# Mutating a minibinder against a PadR family regulator

The target was a DNA-binding transcriptional regulator of the PadR family, from Alphaproteobacteria.

Target sequence: MFAQGDLRFVVLKLISDKPSHGYEIIKAIEDRLAGAYSPSPGVVYPTLTLLEELGQIRVQEADGPRKLFAITPEGEAALDQNRGLVDTIFGRIAEINERHGGGPAPQIVRAMENLKMALRIRLSRGPLNADQVAAIASTLDDAAKAVEDS

Starting binder: SKMEEVLRVLRELTRDLRRRVPAGEAQRFKNRWEPFLNKPGPSDDLLEDVKYDIIYFYKDVLREHRERNQ

Computed backbone of the complex, before any changes:
Amino acid sequence: MFAQGDLRFVVLKLISDKPSHGYEIIKAIEDRLAGAYSPSPGVVYPTLTLLEELGQIRVQEADGPRKLFAITPEGEAALDQNRGLVDTIFGRIAEINERHGGGPAPQIVRAMENLKMALRIRLSRGPLNADQVAAIASTLDDAAKAVEDS
Amino acid sequence: SKMEEVLRVLRELTRDLRRRVPAGEAQRFKNRWEPFLNKPGPSDDLLEDVKYDIIYFYKDVLREHRERNQ
């Protein structure tokens, strides 16, 4: 989805727009891409650590167990020095969002995940015979036709 | 350990989601966080912060589900 290093500027820009917790950054990226991409915590939290080590963000609210990240003057300078790249990255995000009409509706994404899990559960009970395979395949083919005709 | 504490929180919230939302949504929630927690490296301070992020993300999953099914 993003080139290596692009995520750093996405995260930094989002924090510049609004001081944010880690989960809010995950949600904000997912929302801007209309669900087409959801970054993992394994990518986001190291990115936040890197930005903190570079002095580009800091914890604004140190009270309590939750960190609220805010941009620093060094972070603002990094965005300014890389404005062309940042604009290009967010231009691509906007294009992806526009092409998908905001991406698949959340209801469609949820329905697909439910279908995947239903199949997983069924297969965990044991192998399918030929009639069961045919029935499942027919159901899926019918759904595909219905989607195409909608 | 802090890691074990956060994993317990994740497991409990996942189990609760399985009762309230379709299995696919509960599984997606678990798959989002569990790989990060299964690797050594995060400090206890980071893990405490992540624990609360998991809780708030769980609340968002429930809220979004209710809004989709209004």

All the structures and binding effects described here were predicted by computer, and none was measured.

## Round 1: Y56E

Y56E, in the binder's third helix, increased predicted affinity over the starting design and became the reference. The tyrosine had rested against target Y23 and R66, whereas the glutamate touched only Y23. Its neighbors took up R66: binder D49 leaned against it and binder D53 formed a salt bridge with it. Removing the bulky ring may have let the arginine settle against these residues. Farther away, binder R28 came near the similarly charged target R110.

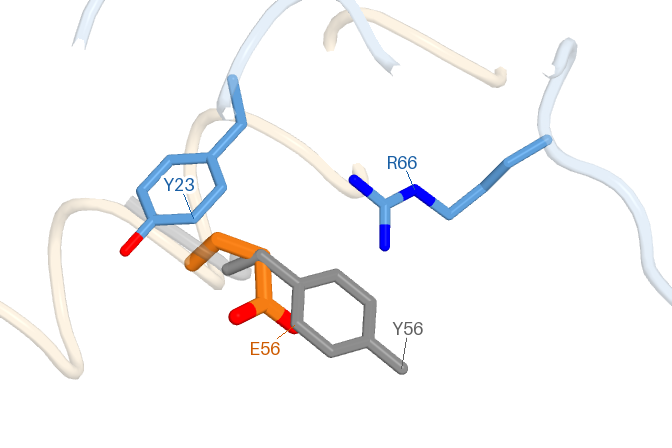
Y56E with target Y23 and R66, showing the old side chain in gray, the new one in orange and the target's residues in blue. Each close-up shows one of several predicted models, with close polar atoms joined by dashes; the text follows the consensus of the predictions, so the two can differ.

## Round 2: D49Y

D49Y, also in the third helix, left predicted affinity about the same and was not kept. The aspartate had touched target R66 and K67 and hydrogen-bonded to the K67 backbone. Tyrosine preserved these contacts, reached target Y45 and F69, and added a hydrogen bond to the backbone of target G22. However, the salt bridges from binder D45 to target K67 and from binder D53 to target R66 disappeared. The extra packing may simply have offset the lost charge pairs.

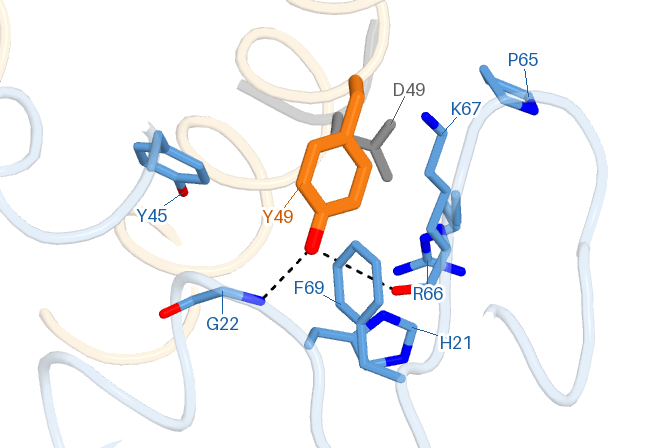
D49Y with target G22, Y45, R66, K67 and F69.

## Round 3: E56H

With E56H, the binder was about as likely to bind as the reference, by the model, so the glutamate stayed. Histidine lay against target Y23 just as glutamate had. Some surrounding contacts slipped, including binder W33 with target Y45 and binder D60 with target Y23, while binder D45 gained packing against target K67. The tie suggested that position 56 did not require a negative charge.

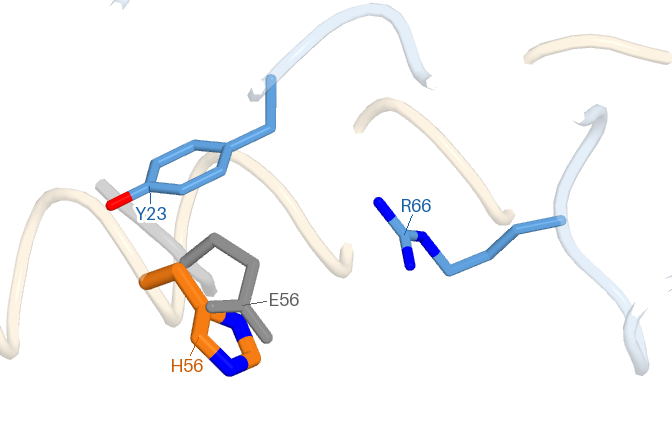
E56H with target Y23 and R66.

## Round 4: W33H

W33H, in the binder's second helix, was computed to be strongly unfavorable and was rejected. Tryptophan had spanned target P41 and Y45, but histidine reached only P41. The loss spread to the neighbors, as binder R32 came away from target P41 and binder F36 from target Y45. Proline and tyrosine rings offer good surfaces for a broad aromatic side chain, and the smaller, more polar histidine probably could not support this cluster.

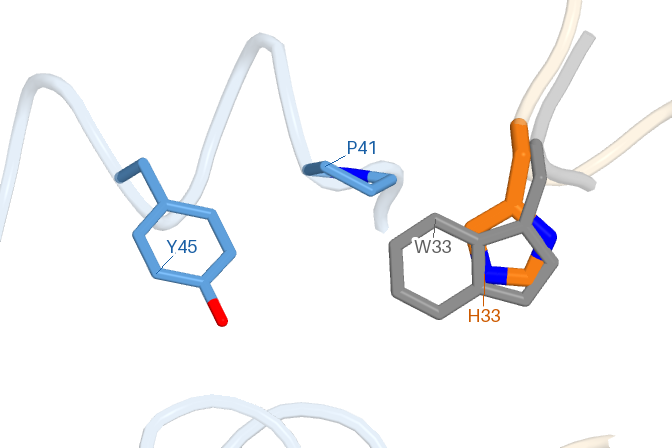
W33H with target P41 and Y45.

## Round 5: R68N

Predicted affinity held steady with R68N, near the end of the third helix, and the reference was unchanged. The arginine had only grazed target R110. Asparagine instead touched target Q107, and binder E25 gained a salt bridge with R110. Removing a positive charge near a target arginine is chemically reasonable, but this peripheral position seemed to contribute little either way.

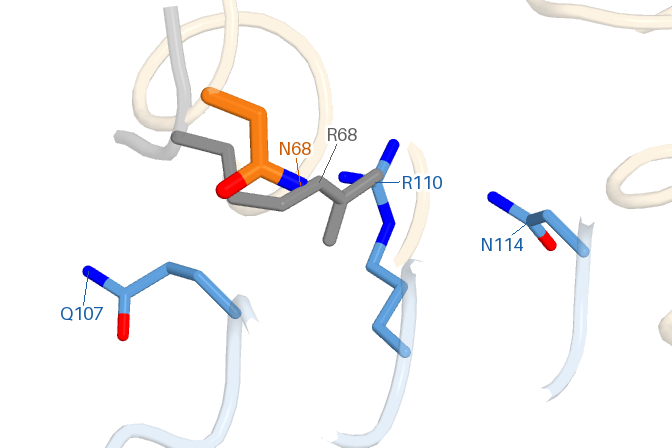
R68N with target Q107, R110 and N114.

## Round 6: E56K

E56K was computed to be neutral and was set aside. Lysine kept the contact with target Y23, while binder W33 lost touch with target Y45 and binder Y52 with target P65, much as with histidine. Since glutamate, histidine and lysine all fared alike, the predicted gain in round 1 is better attributed to removing tyrosine than to adding a negative charge.

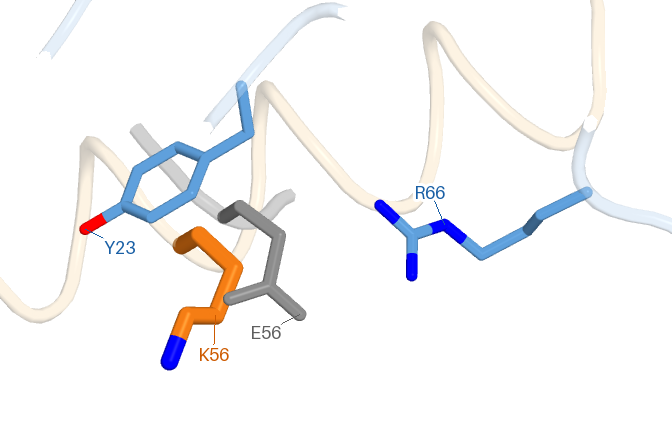
E56K with target Y23 and R66.

## Round 7: E48L

E48L, early in the third helix, made no appreciable difference to predicted affinity and was not adopted. Glutamate and leucine both rested against P65 in a target loop, and no other contact changed. A hydrophobic side chain can suit a proline neighbor, but the methylene groups of glutamate apparently served as well.

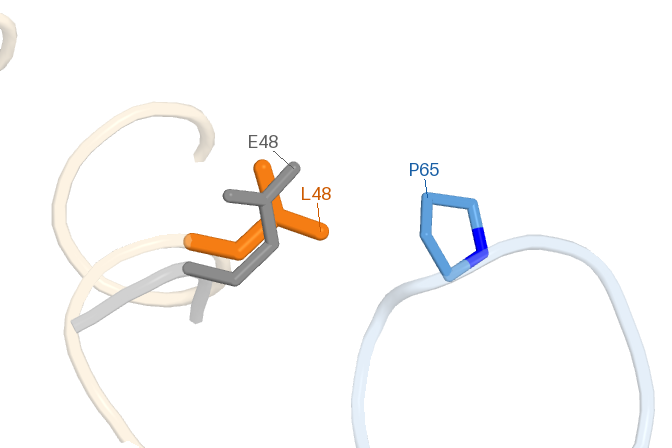
E48L with target P65.

## Round 8: G24Y

By the model, G24Y left the binder no more or less likely to bind, and glycine was retained. This position in the second helix had made only glancing contact with target N114, M117 and I121. Tyrosine lay against target N114, M117 and A118, and binder E25 gained a salt bridge with target R110, while binder R28 lost contact with target E113. There was room for a large ring, but covering more surface brought no computed benefit.

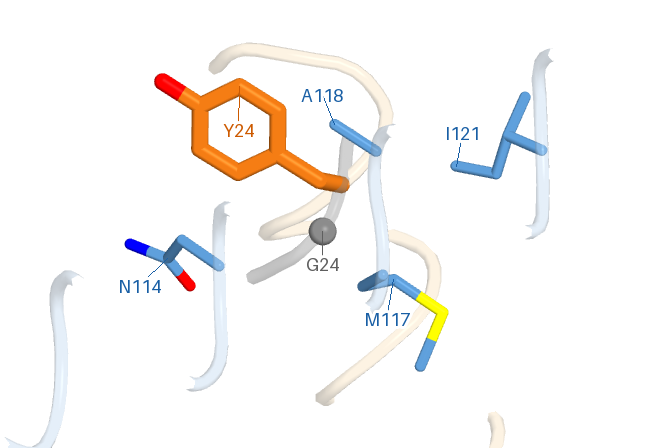
G24Y with target N114, M117, A118 and I121.

## Round 9: F36L

Predicted affinity decreased with F36L, in the second helix, so the mutation was dropped. Leucine touched the same target residues as phenylalanine, namely P41, G42 and Y45, so the contacts alone did not explain the result. A flat ring may fit more closely than a branched side chain over the shallow surface left by a glycine.

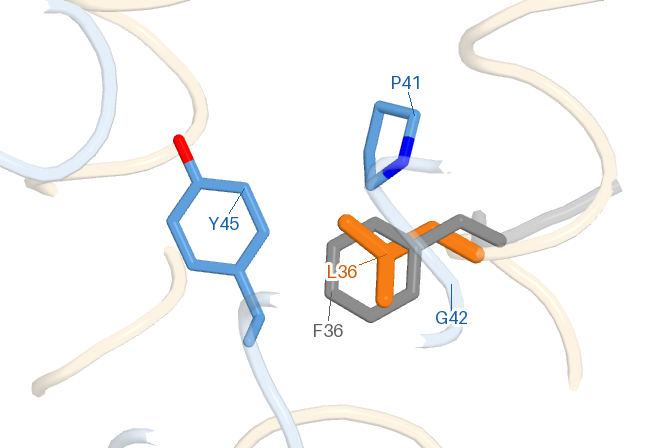
F36L with target P41, G42 and Y45.

## Round 10: E25D

E25D, in the second helix, was computed to be favorable, and the design carrying both Y56E and E25D became the reference. The glutamate had touched target N114 and made a backbone hydrogen bond with it. Aspartate also hydrogen-bonded to N114 and added a salt bridge with target R110, while binder E64 gave up its own bridge to that arginine. With the charge unchanged, geometry was the likely cause: the shorter side chain could engage both partners and had less flexibility to lose on binding.

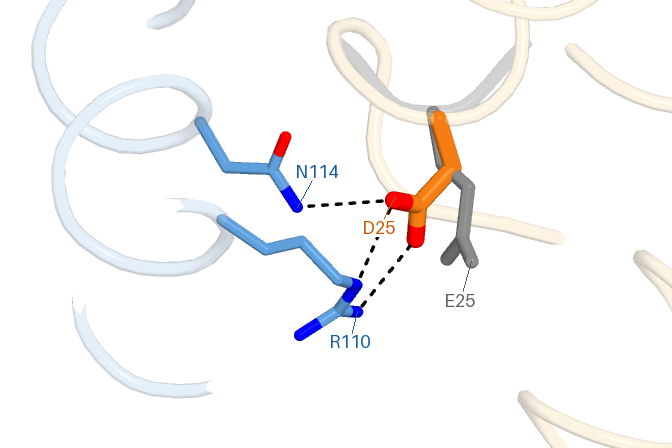
E25D with target R110 and N114.

## Round 11: Y52L

Y52L, in the third helix, had essentially no effect on predicted affinity and was not carried forward. Leucine sat against target P65 and R66 as tyrosine had, and binder D45 gained packing against target K67. Unlike position 36, this position tolerated trading a ring for leucine, which suggested that general nonpolar contact was enough along this target loop.

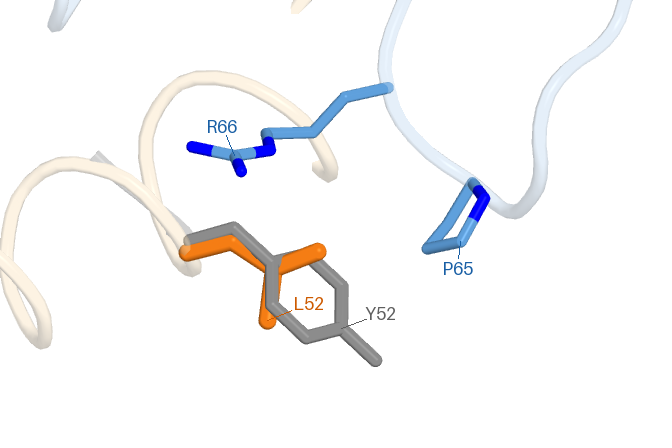
Y52L with target P65 and R66.

## Round 12: F57E

F57E, in the third helix, made the binder more likely to bind, by the model, and joined Y56E and E25D in the reference. Phenylalanine had lain against target Y23, I26 and K27, whereas glutamate touched only Y23. Binder E56 gained contact with target R66, but binder D49 lost it, and binder D60 and E64 lost their salt bridges with target K27.

These contacts did not readily account for the predicted gain. A smaller, acidic side chain may have suited the positively charged surroundings, although E57 formed no salt bridge of its own.

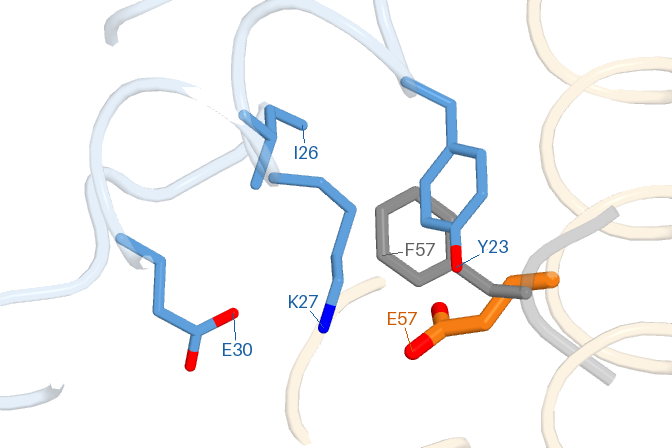
F57E with target Y23, I26, K27 and E30.

## Round 13: D60S

D60S, farther along the third helix, lowered predicted affinity and was discarded. The aspartate had both hydrogen-bonded to target Y23 and rested against it. Serine hardly reached that tyrosine, and binder E56 lost contact with it too. Although serine can form hydrogen bonds, it was probably too short to replace the carboxylate here.

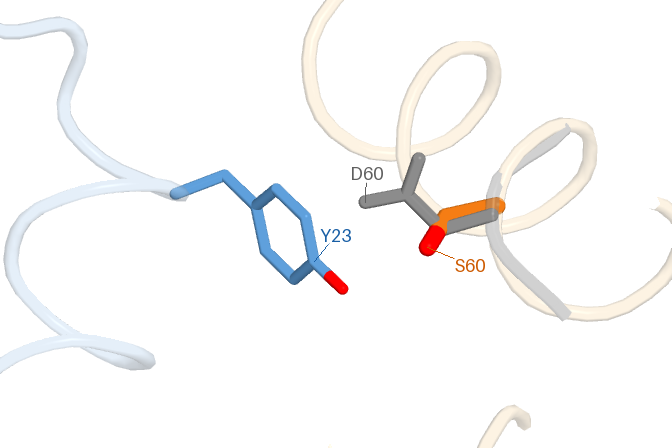
D60S with target Y23.

## Round 14: D53M

The binder became far less likely to bind, by the model, with D53M in the middle of the third helix, and the reference stood. The aspartate had hydrogen-bonded to the backbone of target Y23 and to target Y45, while also forming a salt bridge with target R66. With methionine, the model could not place the binder reliably, so no new contacts could be described. A nonpolar side chain probably left these polar groups without the partner that had tied them together.

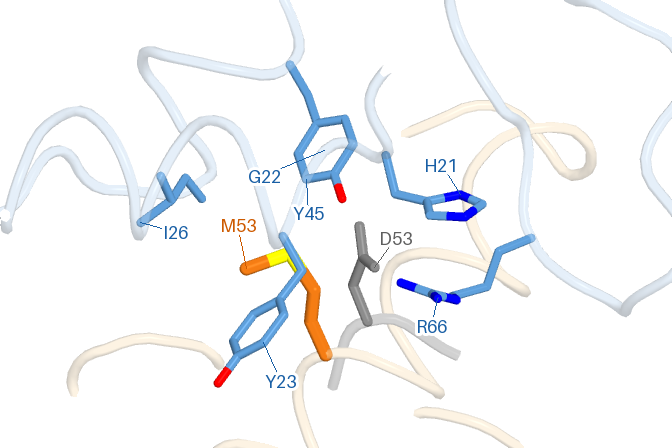
D53M with target G22, Y23, Y45 and R66.

## Round 15: R32D

Predicted affinity decreased sharply with R32D, in the second helix, and arginine was kept. It had formed a salt bridge with target E30, hydrogen-bonded to target S38 and lain against target P41, despite the nearby positive charge of target K27. Aspartate retained only a faint contact with P41. It likely lacked the reach to span this patch, and its charge would also have opposed that of target E30.

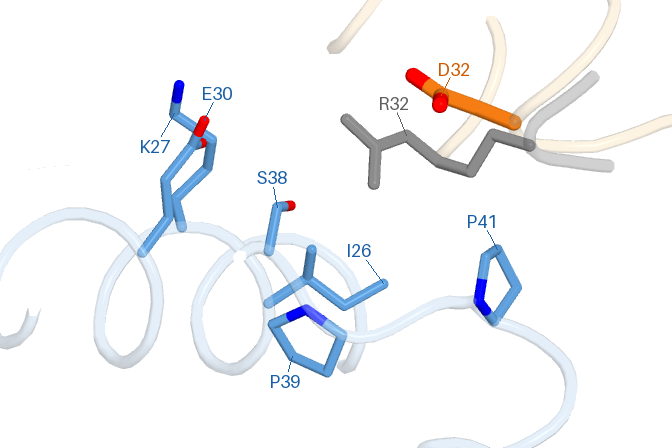
R32D with target K27, E30, S38 and P41.

## Round 16: G24E

G24E was computed to be unfavorable and was not kept. Glycine had brushed target N114 and M117, while glutamate found no lasting partner. Next door, binder D25 lost its salt bridge with target R110 and its hydrogen bond to target N114, and binder Q27 left target M117. A restored salt bridge between binder E64 and target K27 apparently did not compensate. Tyrosine had been tolerated here, though before E25D and F57E, so size alone seemed an unlikely cause. An unpaired charge may have disturbed the arrangement around D25.

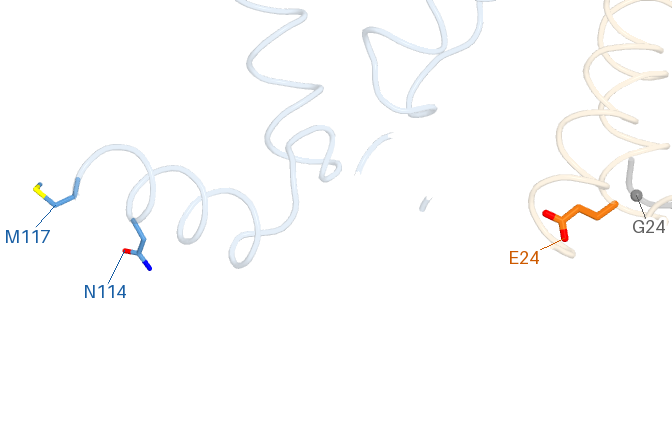
G24E with target N114 and M117.

## The resulting design

The best design was the reference from round 12, carrying E25D, Y56E and F57E. It was far more likely to bind than the starting design, by the model, and its interface was predicted with confidence.

Final binder: SKMEEVLRVLRELTRDLRRRVPAGDAQRFKNRWEPFLNKPGPSDDLLEDVKYDIIEEYKDVLREHRERNQ

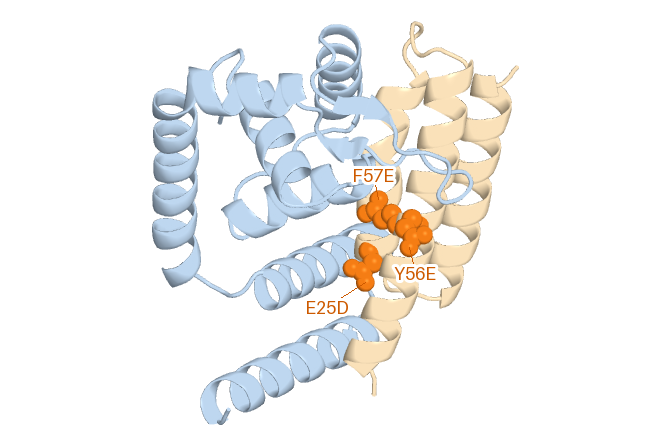
The whole final complex, with the target in pale blue, the binder in pale orange and the side chains that differ from the start as orange spheres.

## What this target wants from a binder

The predictions favored an aromatic cluster flanked by precisely placed charges. Binder W33 and F36 covered the target surface around P41 and Y45, where large, flat rings were preferred. Binder D53 supplied a carboxylate to target Y45, R66 and the Y23 backbone, and binder R32 provided a long, positive side chain for target E30 and S38. Replacing W33, D53 or R32 caused the largest predicted losses.

Around this core, the model preferred aspartate at binder position 25, facing target R110 and N114, and at position 60, facing target Y23. It favored glutamate over phenylalanine at position 57 and a polar side chain smaller than tyrosine at position 56, regardless of charge. Binder positions 48, 49, 52 and 68 tolerated the substitutions tried without benefiting from them.

The predictions argued against shrinking the binder's rings at 33 and 36, removing its carboxylates at 53 and 60, or placing an acid at 24 or 32. Extra contact alone, as with D49Y and G24Y, did not raise predicted affinity.